Scientist: The target is a DUF503 domain-containing protein from Sporosarcina, possibly just one domain of it, and the binder is a nanobody.

Target sequence: MIVYAECSFYIPAAASLKEKRAVLNRMRDRVKNSYNVSVAEIEHQDLWQRTTFALVAVASSKDAAEREVRRAIRLFESNPDWEMTTCTVDYL

Starting nanobody: EVQLVESGGGVVQPGGSLRLSCAASGFAVGLNRMYWYRQAAGIERELIASISKDGSTKYVDSVKGRFTISRDNSENTMYLQMNSLRAEDTGLYYCTAFVTLGRIGEYETFDLYWGQGTLVTVSS

Predicted starting complex, target first:
């Protein structure tokens, strides 16, 4: 079972690509170290204040894959340095 | 339709005060995160103040103690009170709002809306 999510964020205080990447790298690393998901920025790589991450998990059950993805989304939501603009979850 | 209209900019002496207004339509200022940005000539715009739904405020260090963000829900207007103005405060001031576009599944979606800006000039 595969669970896939796309989450987009706005970063109000970022004033350079360097400041954006610092936020992104910290959050990507926290997710990768905490949950069994693959995570990558898939859109807005050249914009200072916007990003879209894809998250994916595969497991033998839908519930196990979904749990990993939704826990990762909650960790992203807890970050005070950005605001979630959209989030969609798909089951494949 | 979401609209934001800034006013209250002008020319002031160093040490002076101005109060900027951001009149909103299409959403309630009391239910949305809102921000003030400024942009000096030749520099990228910077976030200077924010107010959250619960009324809590945040400021960048360069304006703390001098600027105060507030809102009046009955007038549907956000304000920026600027005191002890300095030459480096010169710039175009924008208000913005982080407004819901509705819900997709279990998640609410949002986008950021901008006003046109109001000019503040601090010069002796």
């Amino acid at each position: 079972m595969i669970v896939y999510a796309e989450c987009s964020f706005y970063i109000p205080a970022a004033a350079s690509l360097k400041e954006k990447r610092a936020v992104l790298n910290r959050m990507r690393d926290r997710v990768k170290n905490s949950y069994n998901v693959s995570v990558a920025e898939i859109e807005h790589q050249d914009l200072w204040q916007r990003t879209t991450f894809a998250l994916v998990a595969v497991a033998s059950s839908k519930d196990a894959a979904e749990r990993e993805v939704r826990r990762a989304i909650r960790l992203f939501e807890s970050n005070p340095d950005w605001e979630m603009t959209t989030c969609t979850v798909d089951y494949l | 339709e979401v609209q934001l209209v800034e006013s209250g900019g002008g020319v002031v002496q160093p040490g002076g005060s101005l109060r900027l207004s951001c009149a909103a339509s299409g959403f309630a200022v009391g239910l949305n995160r809102m921000y003030w940005y400024r942009q000096a000539a030749g520099i990228e715009r910077e976030l200077i103040a924010s107010i959250s739904k619960d009324g809590s405020t945040k400021y960048v260090d360069s304006v703390k103690g001098r600027f105060t963000i507030s809102r009046d829900n009955s007038e549907n207007t956000m304000y920026l009170q600027m005191n002890s103005l300095r030459a480096e405060d010169t710039g175009l001031y924008y208000c913005t709002a982080f407004v819901t576009l509705g819900r997709i599944g279990e998640y609410e979606t949002f986008d950021l809306y901008w006003g046109q800006g109001t000019l503040v000039t601090v010069s002796s």

Where is the site?

Colleague: It spans strand residues Y10, R50 and E83 to V89, a helix bearing R70 and I73, and loops around P12 and W48. Numbering is sequential along each chain, with no antibody scheme. All structures and outcomes here come from comparing computed complexes, and none is measured.

Scientist: What does Y to L at position 35, in the binder's CDR1, do?

Colleague: Predicted affinity falls sharply, so the start remains the working design. Y35 rests against target P12, a typical pairing of aromatic ring and proline. Leucine may fit less well, but this design has no reliable pose to inspect.

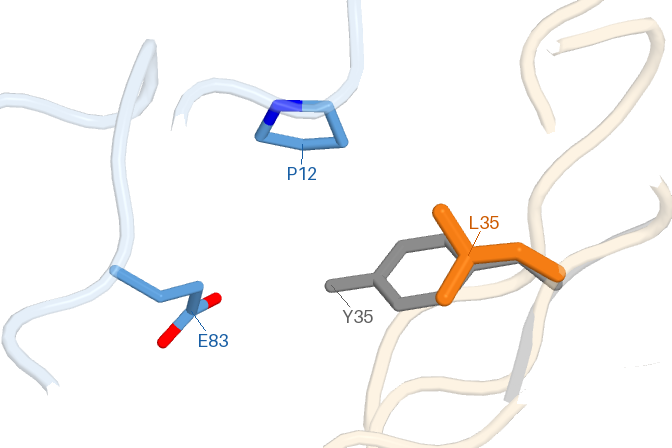
Y to L at position 35 near target P12 and E83, with the old side chain gray, the new one orange and target residues blue. Only one of the repeated predictions is pictured each time, with dashes for its possible hydrogen bonds; the discussion ignores those that don't recur across predictions.

Scientist: And R to K at position 33, also in CDR1?

Colleague: That is computed to be favorable, and K33 is kept. Arginine lies against target E83 and forms a salt bridge with it, while lysine retains only the bridge. Perhaps the slimmer side chain is easier to accommodate.

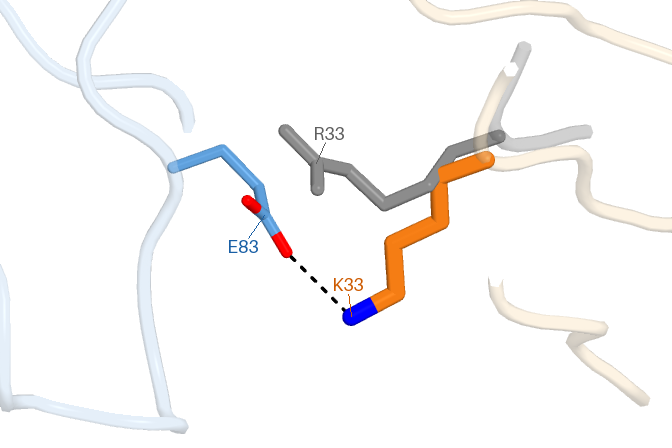
R to K at position 33, beside target E83.

Scientist: In CDR3, what about T to D at position 109?

Colleague: It is predicted to be severely damaging, and T109 stays. Threonine only grazes target T85 and T86, which hardly explains so large an effect. An added negative charge may be unwelcome, though the new design cannot be placed reliably.

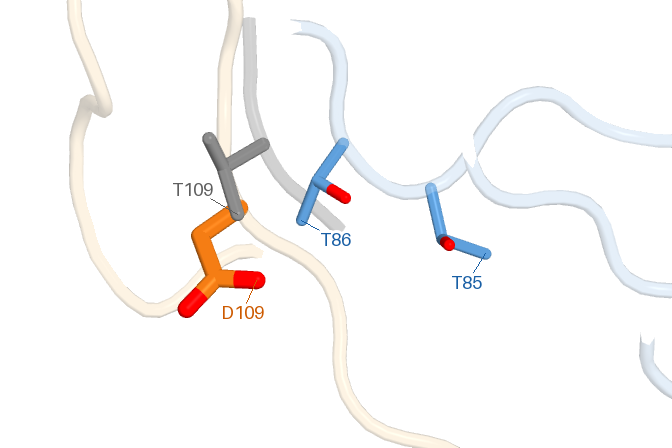
T to D at position 109, with target T85 and T86.

Scientist: How does D to E at position 111, in the same loop, fare?

Colleague: It is computed to be highly unfavorable and is dropped. In the working design, D111 makes only marginal contact with target R50. Glutamate keeps the charge yet yields no dependable pose, suggesting that length matters.

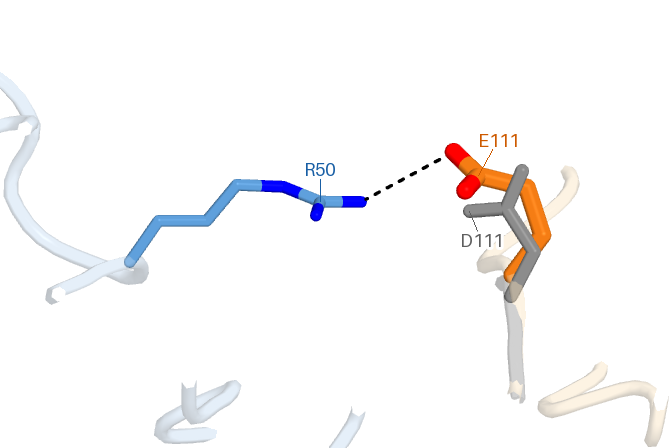
D to E at position 111, near target R50.

Scientist: Suppose CDR3 takes both E to Y at position 106 and T to R at position 109?

Colleague: Predicted affinity falls steeply, and neither is kept. The pair removes the acid that forms a salt bridge with target R70 and adds a bulky cation where T109 skims the target strand. The resulting pose is uncertain, and neither edit can be blamed alone.

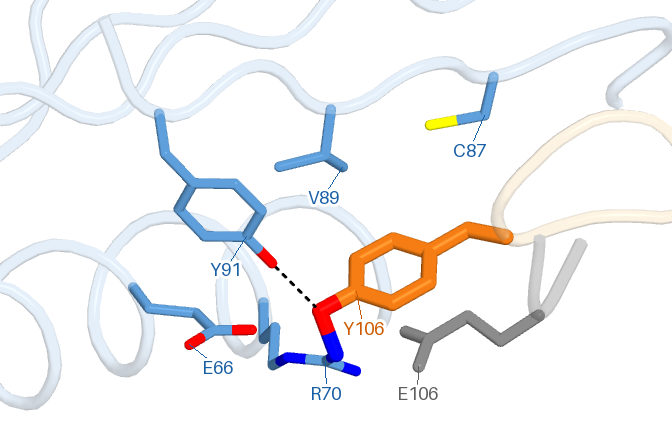
E to Y at position 106, with target residues including R70, C87 and V89.

Scientist: What about L to V at position 112, in CDR3?

Colleague: Predicted affinity rises, and V112 joins the working design. Both side chains touch target Y10, but with valine, binder Y35 and F98 reach that ring too. The shorter residue seems to let its neighbors close in.

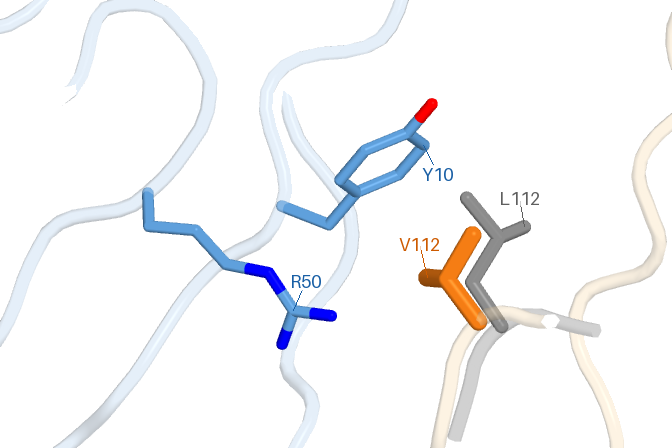
L to V at position 112, with target Y10 and R50.

Scientist: And T to K at position 109?

Colleague: It is predicted to be tolerated, without gain, so T109 stays. Either residue lies against target T86. Threonine is evidently not essential, and a positive charge can fit in this design.

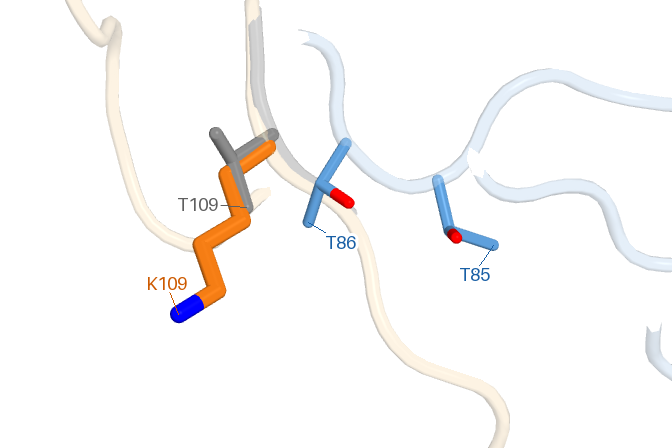
T to K at position 109, beside target T85 and T86.

Scientist: What comes of I to V at position 104, earlier in CDR3?

Colleague: Predicted affinity is about level, and I104 remains. Isoleucine just brushes target C87 and T88, and valine makes no lasting contact, so there is probably little to lose.

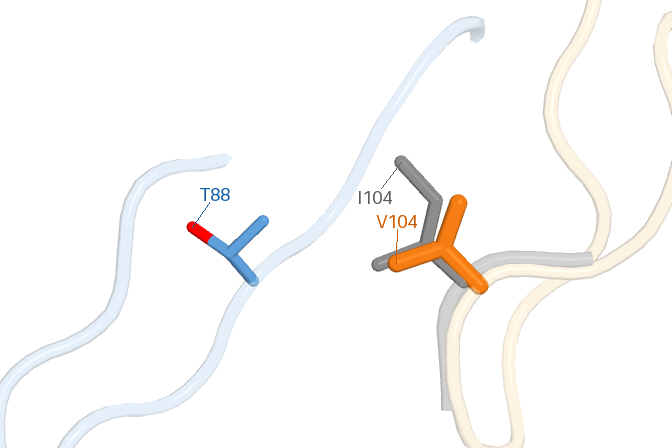
I to V at position 104, near target T88.

Scientist: How about K to I at position 33 with F to H at position 110, in CDR3?

Colleague: Together they are predicted to be strongly advantageous, and both carry forward. I33 packs against target E83 in place of the salt bridge. H110 keeps the backbone-to-backbone hydrogen bond with target T85 and adds packing there. A closer fit may outweigh the lost charge pair, but the credit cannot be divided.

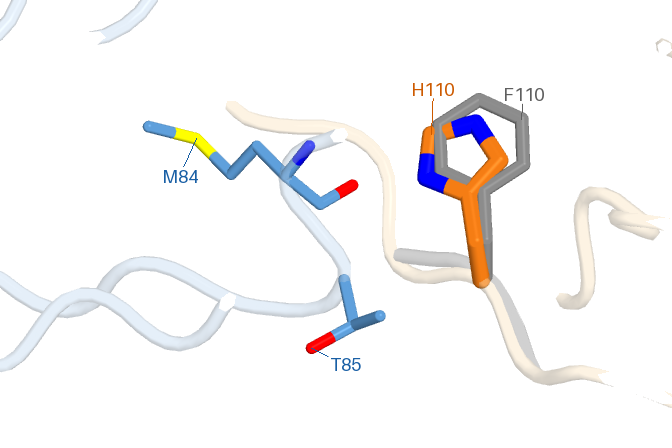
F to H at position 110, with target M84 and T85.

Scientist: And Y to F at position 35 with Y to N at position 107, in CDR3?

Colleague: That design is computed to be very unfavorable, so both tyrosines stay. Y35 contacts target Y10 and P12, while Y107 hydrogen-bonds to target R70 and covers I73 and C87. Asparagine probably cannot span that patch, but with paired edits and no trustworthy pose, the cause is open.

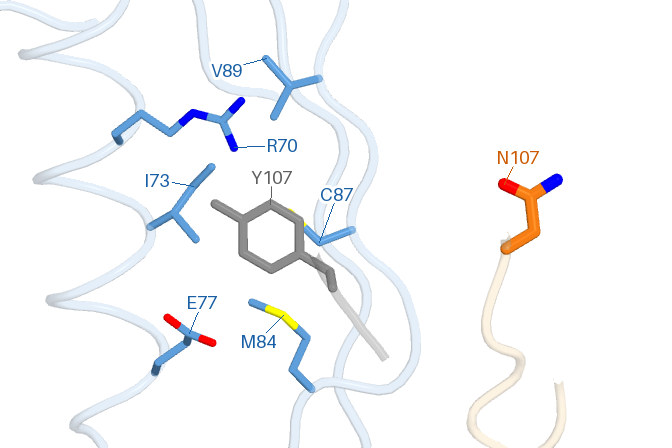
Y to N at position 107, overlaid on the earlier pose, with target residues including R70, I73 and C87.

Scientist: What does I to V at position 33 do?

Colleague: Predicted affinity falls, and I33 is retained. Valine, one carbon smaller, loses steady contact with target E83, apparently for lack of reach.

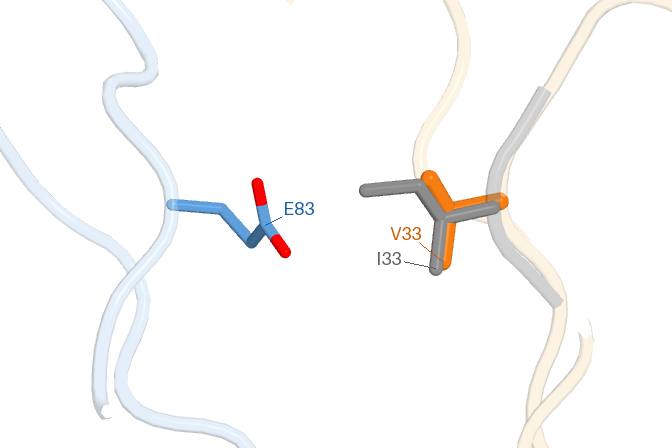
I to V at position 33, near target E83.

Scientist: And F to L at position 98, near the base of CDR3?

Colleague: The edit is computed to be roughly neutral, and F98 stays. Phenylalanine touches target Y10, E83 and T85, whereas leucine meets only E83. The ring's other contacts appear dispensable.

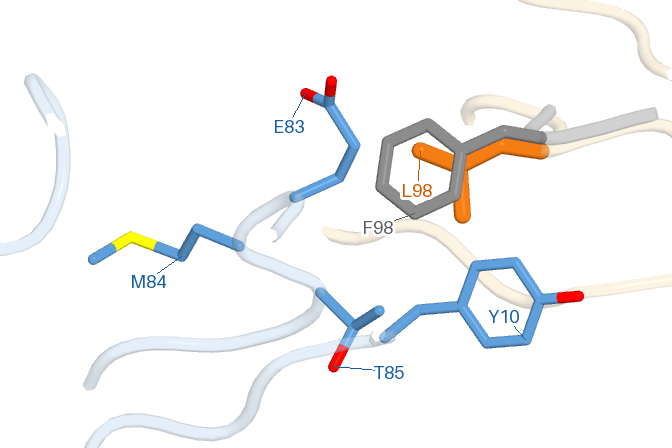
F to L at position 98, among target Y10, E83, M84 and T85.

Scientist: What about E to Y at position 106 alone?

Colleague: It is predicted to be tolerated, with no real change, so E106 remains. The salt bridge to target R70 gives way to a glancing contact and seems to matter little. This casts suspicion on R109, or the combination, in the earlier pair, although the working design has since changed.

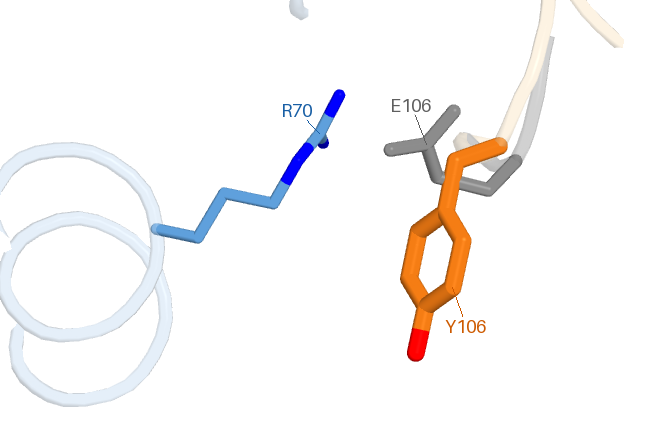
E to Y at position 106, beside target R70.

Scientist: What happens with V to L at position 112?

Colleague: The reversal is computed to be unfavorable, and V112 stays. Leucine still meets target Y10, but binder Y35 and F98 lose it, which supports the idea that extra bulk holds them away.

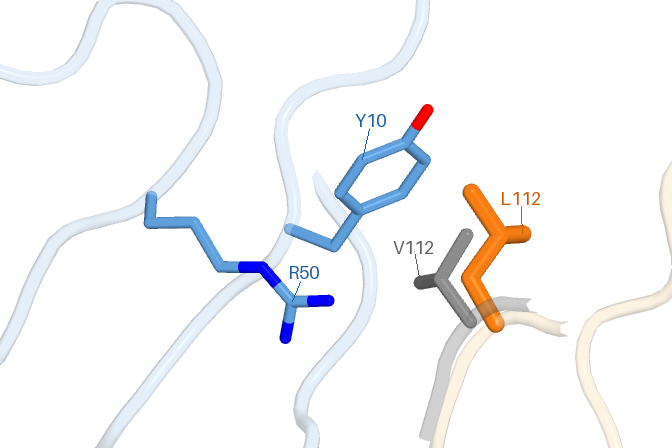
V to L at position 112, with target Y10 and R50.

Scientist: And Y to F at position 35 alone?

Colleague: Predicted affinity falls a long way, so Y35 is kept. Removing just the hydroxyl leaves no credible pose, and could by itself account for the loss when paired with N107. Tyrosine's packing against target Y10 and P12 does not explain why the hydroxyl matters.

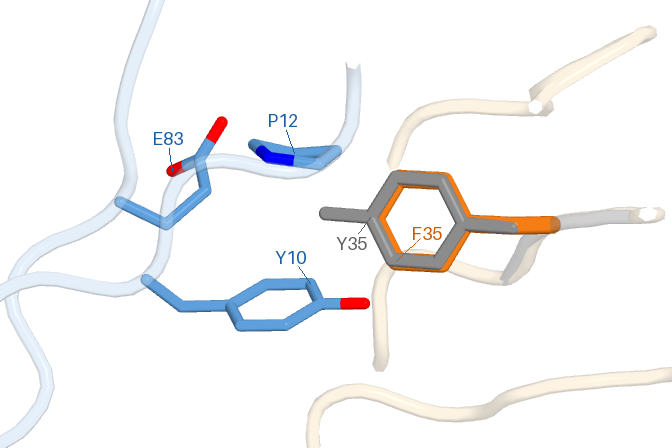
Y to F at position 35, overlaid on the earlier pose, with target Y10, P12 and E83.

Scientist: What about T to Y at position 96 with V to A at position 112, at opposite ends of CDR3?

Colleague: They are predicted to be heavily damaging, and neither is adopted. T96 lightly touches target Y10, and V112 sits against it. Tyrosine might crowd that spot or alanine leave a gap, but the pose is unresolved and the effects are inseparable.

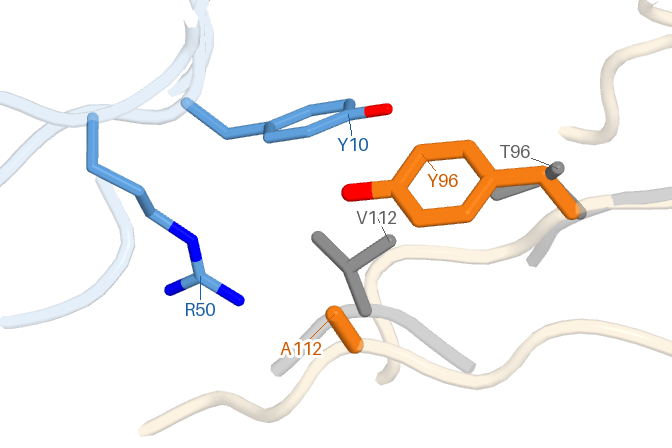
T to Y at position 96 and V to A at position 112, overlaid on the earlier pose, with target Y10 and R50.

Scientist: Which design is best overall?

Colleague: The one carrying R to I at position 33, F to H at position 110 and L to V at position 112. Its predicted affinity is far above the start's, and its interface is modelled with confidence.

Its sequence: EVQLVESGGGVVQPGGSLRLSCAASGFAVGLNIMYWYRQAAGIERELIASISKDGSTKYVDSVKGRFTISRDNSENTMYLQMNSLRAEDTGLYYCTAFVTLGRIGEYETHDVYWGQGTLVTVSS

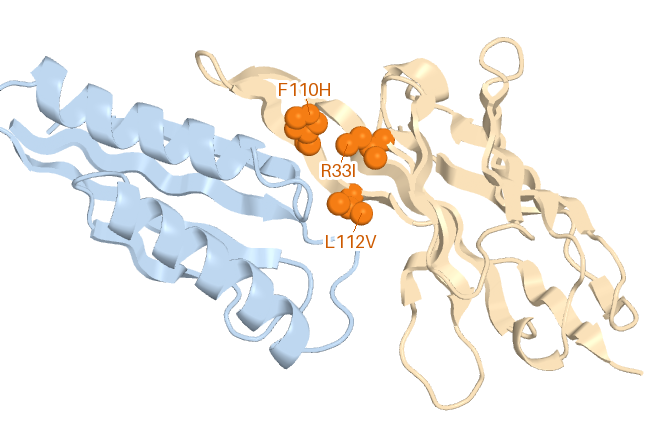
The whole final complex, with the target pale blue, the binder pale orange and side chains that differ from the start as orange spheres.

Scientist: So what does this target want from a binder?

Colleague: The predictions favor close packing around target Y10 and P12, with tyrosine at binder position 35 and a compact valine at 112. They favor isoleucine at 33 against target E83 together with histidine at 110 along target T85, and the short acid D111 facing target R50. Binder Y107 and framework Y37, E44 and L47 also make contacts, though none is varied alone. Positions 98, 104, 106 and 109 allow some latitude. The substitutions to avoid are leucine or phenylalanine at 35, aspartate at 109, glutamate at 111 and, less severely, valine at 33 or leucine at 112.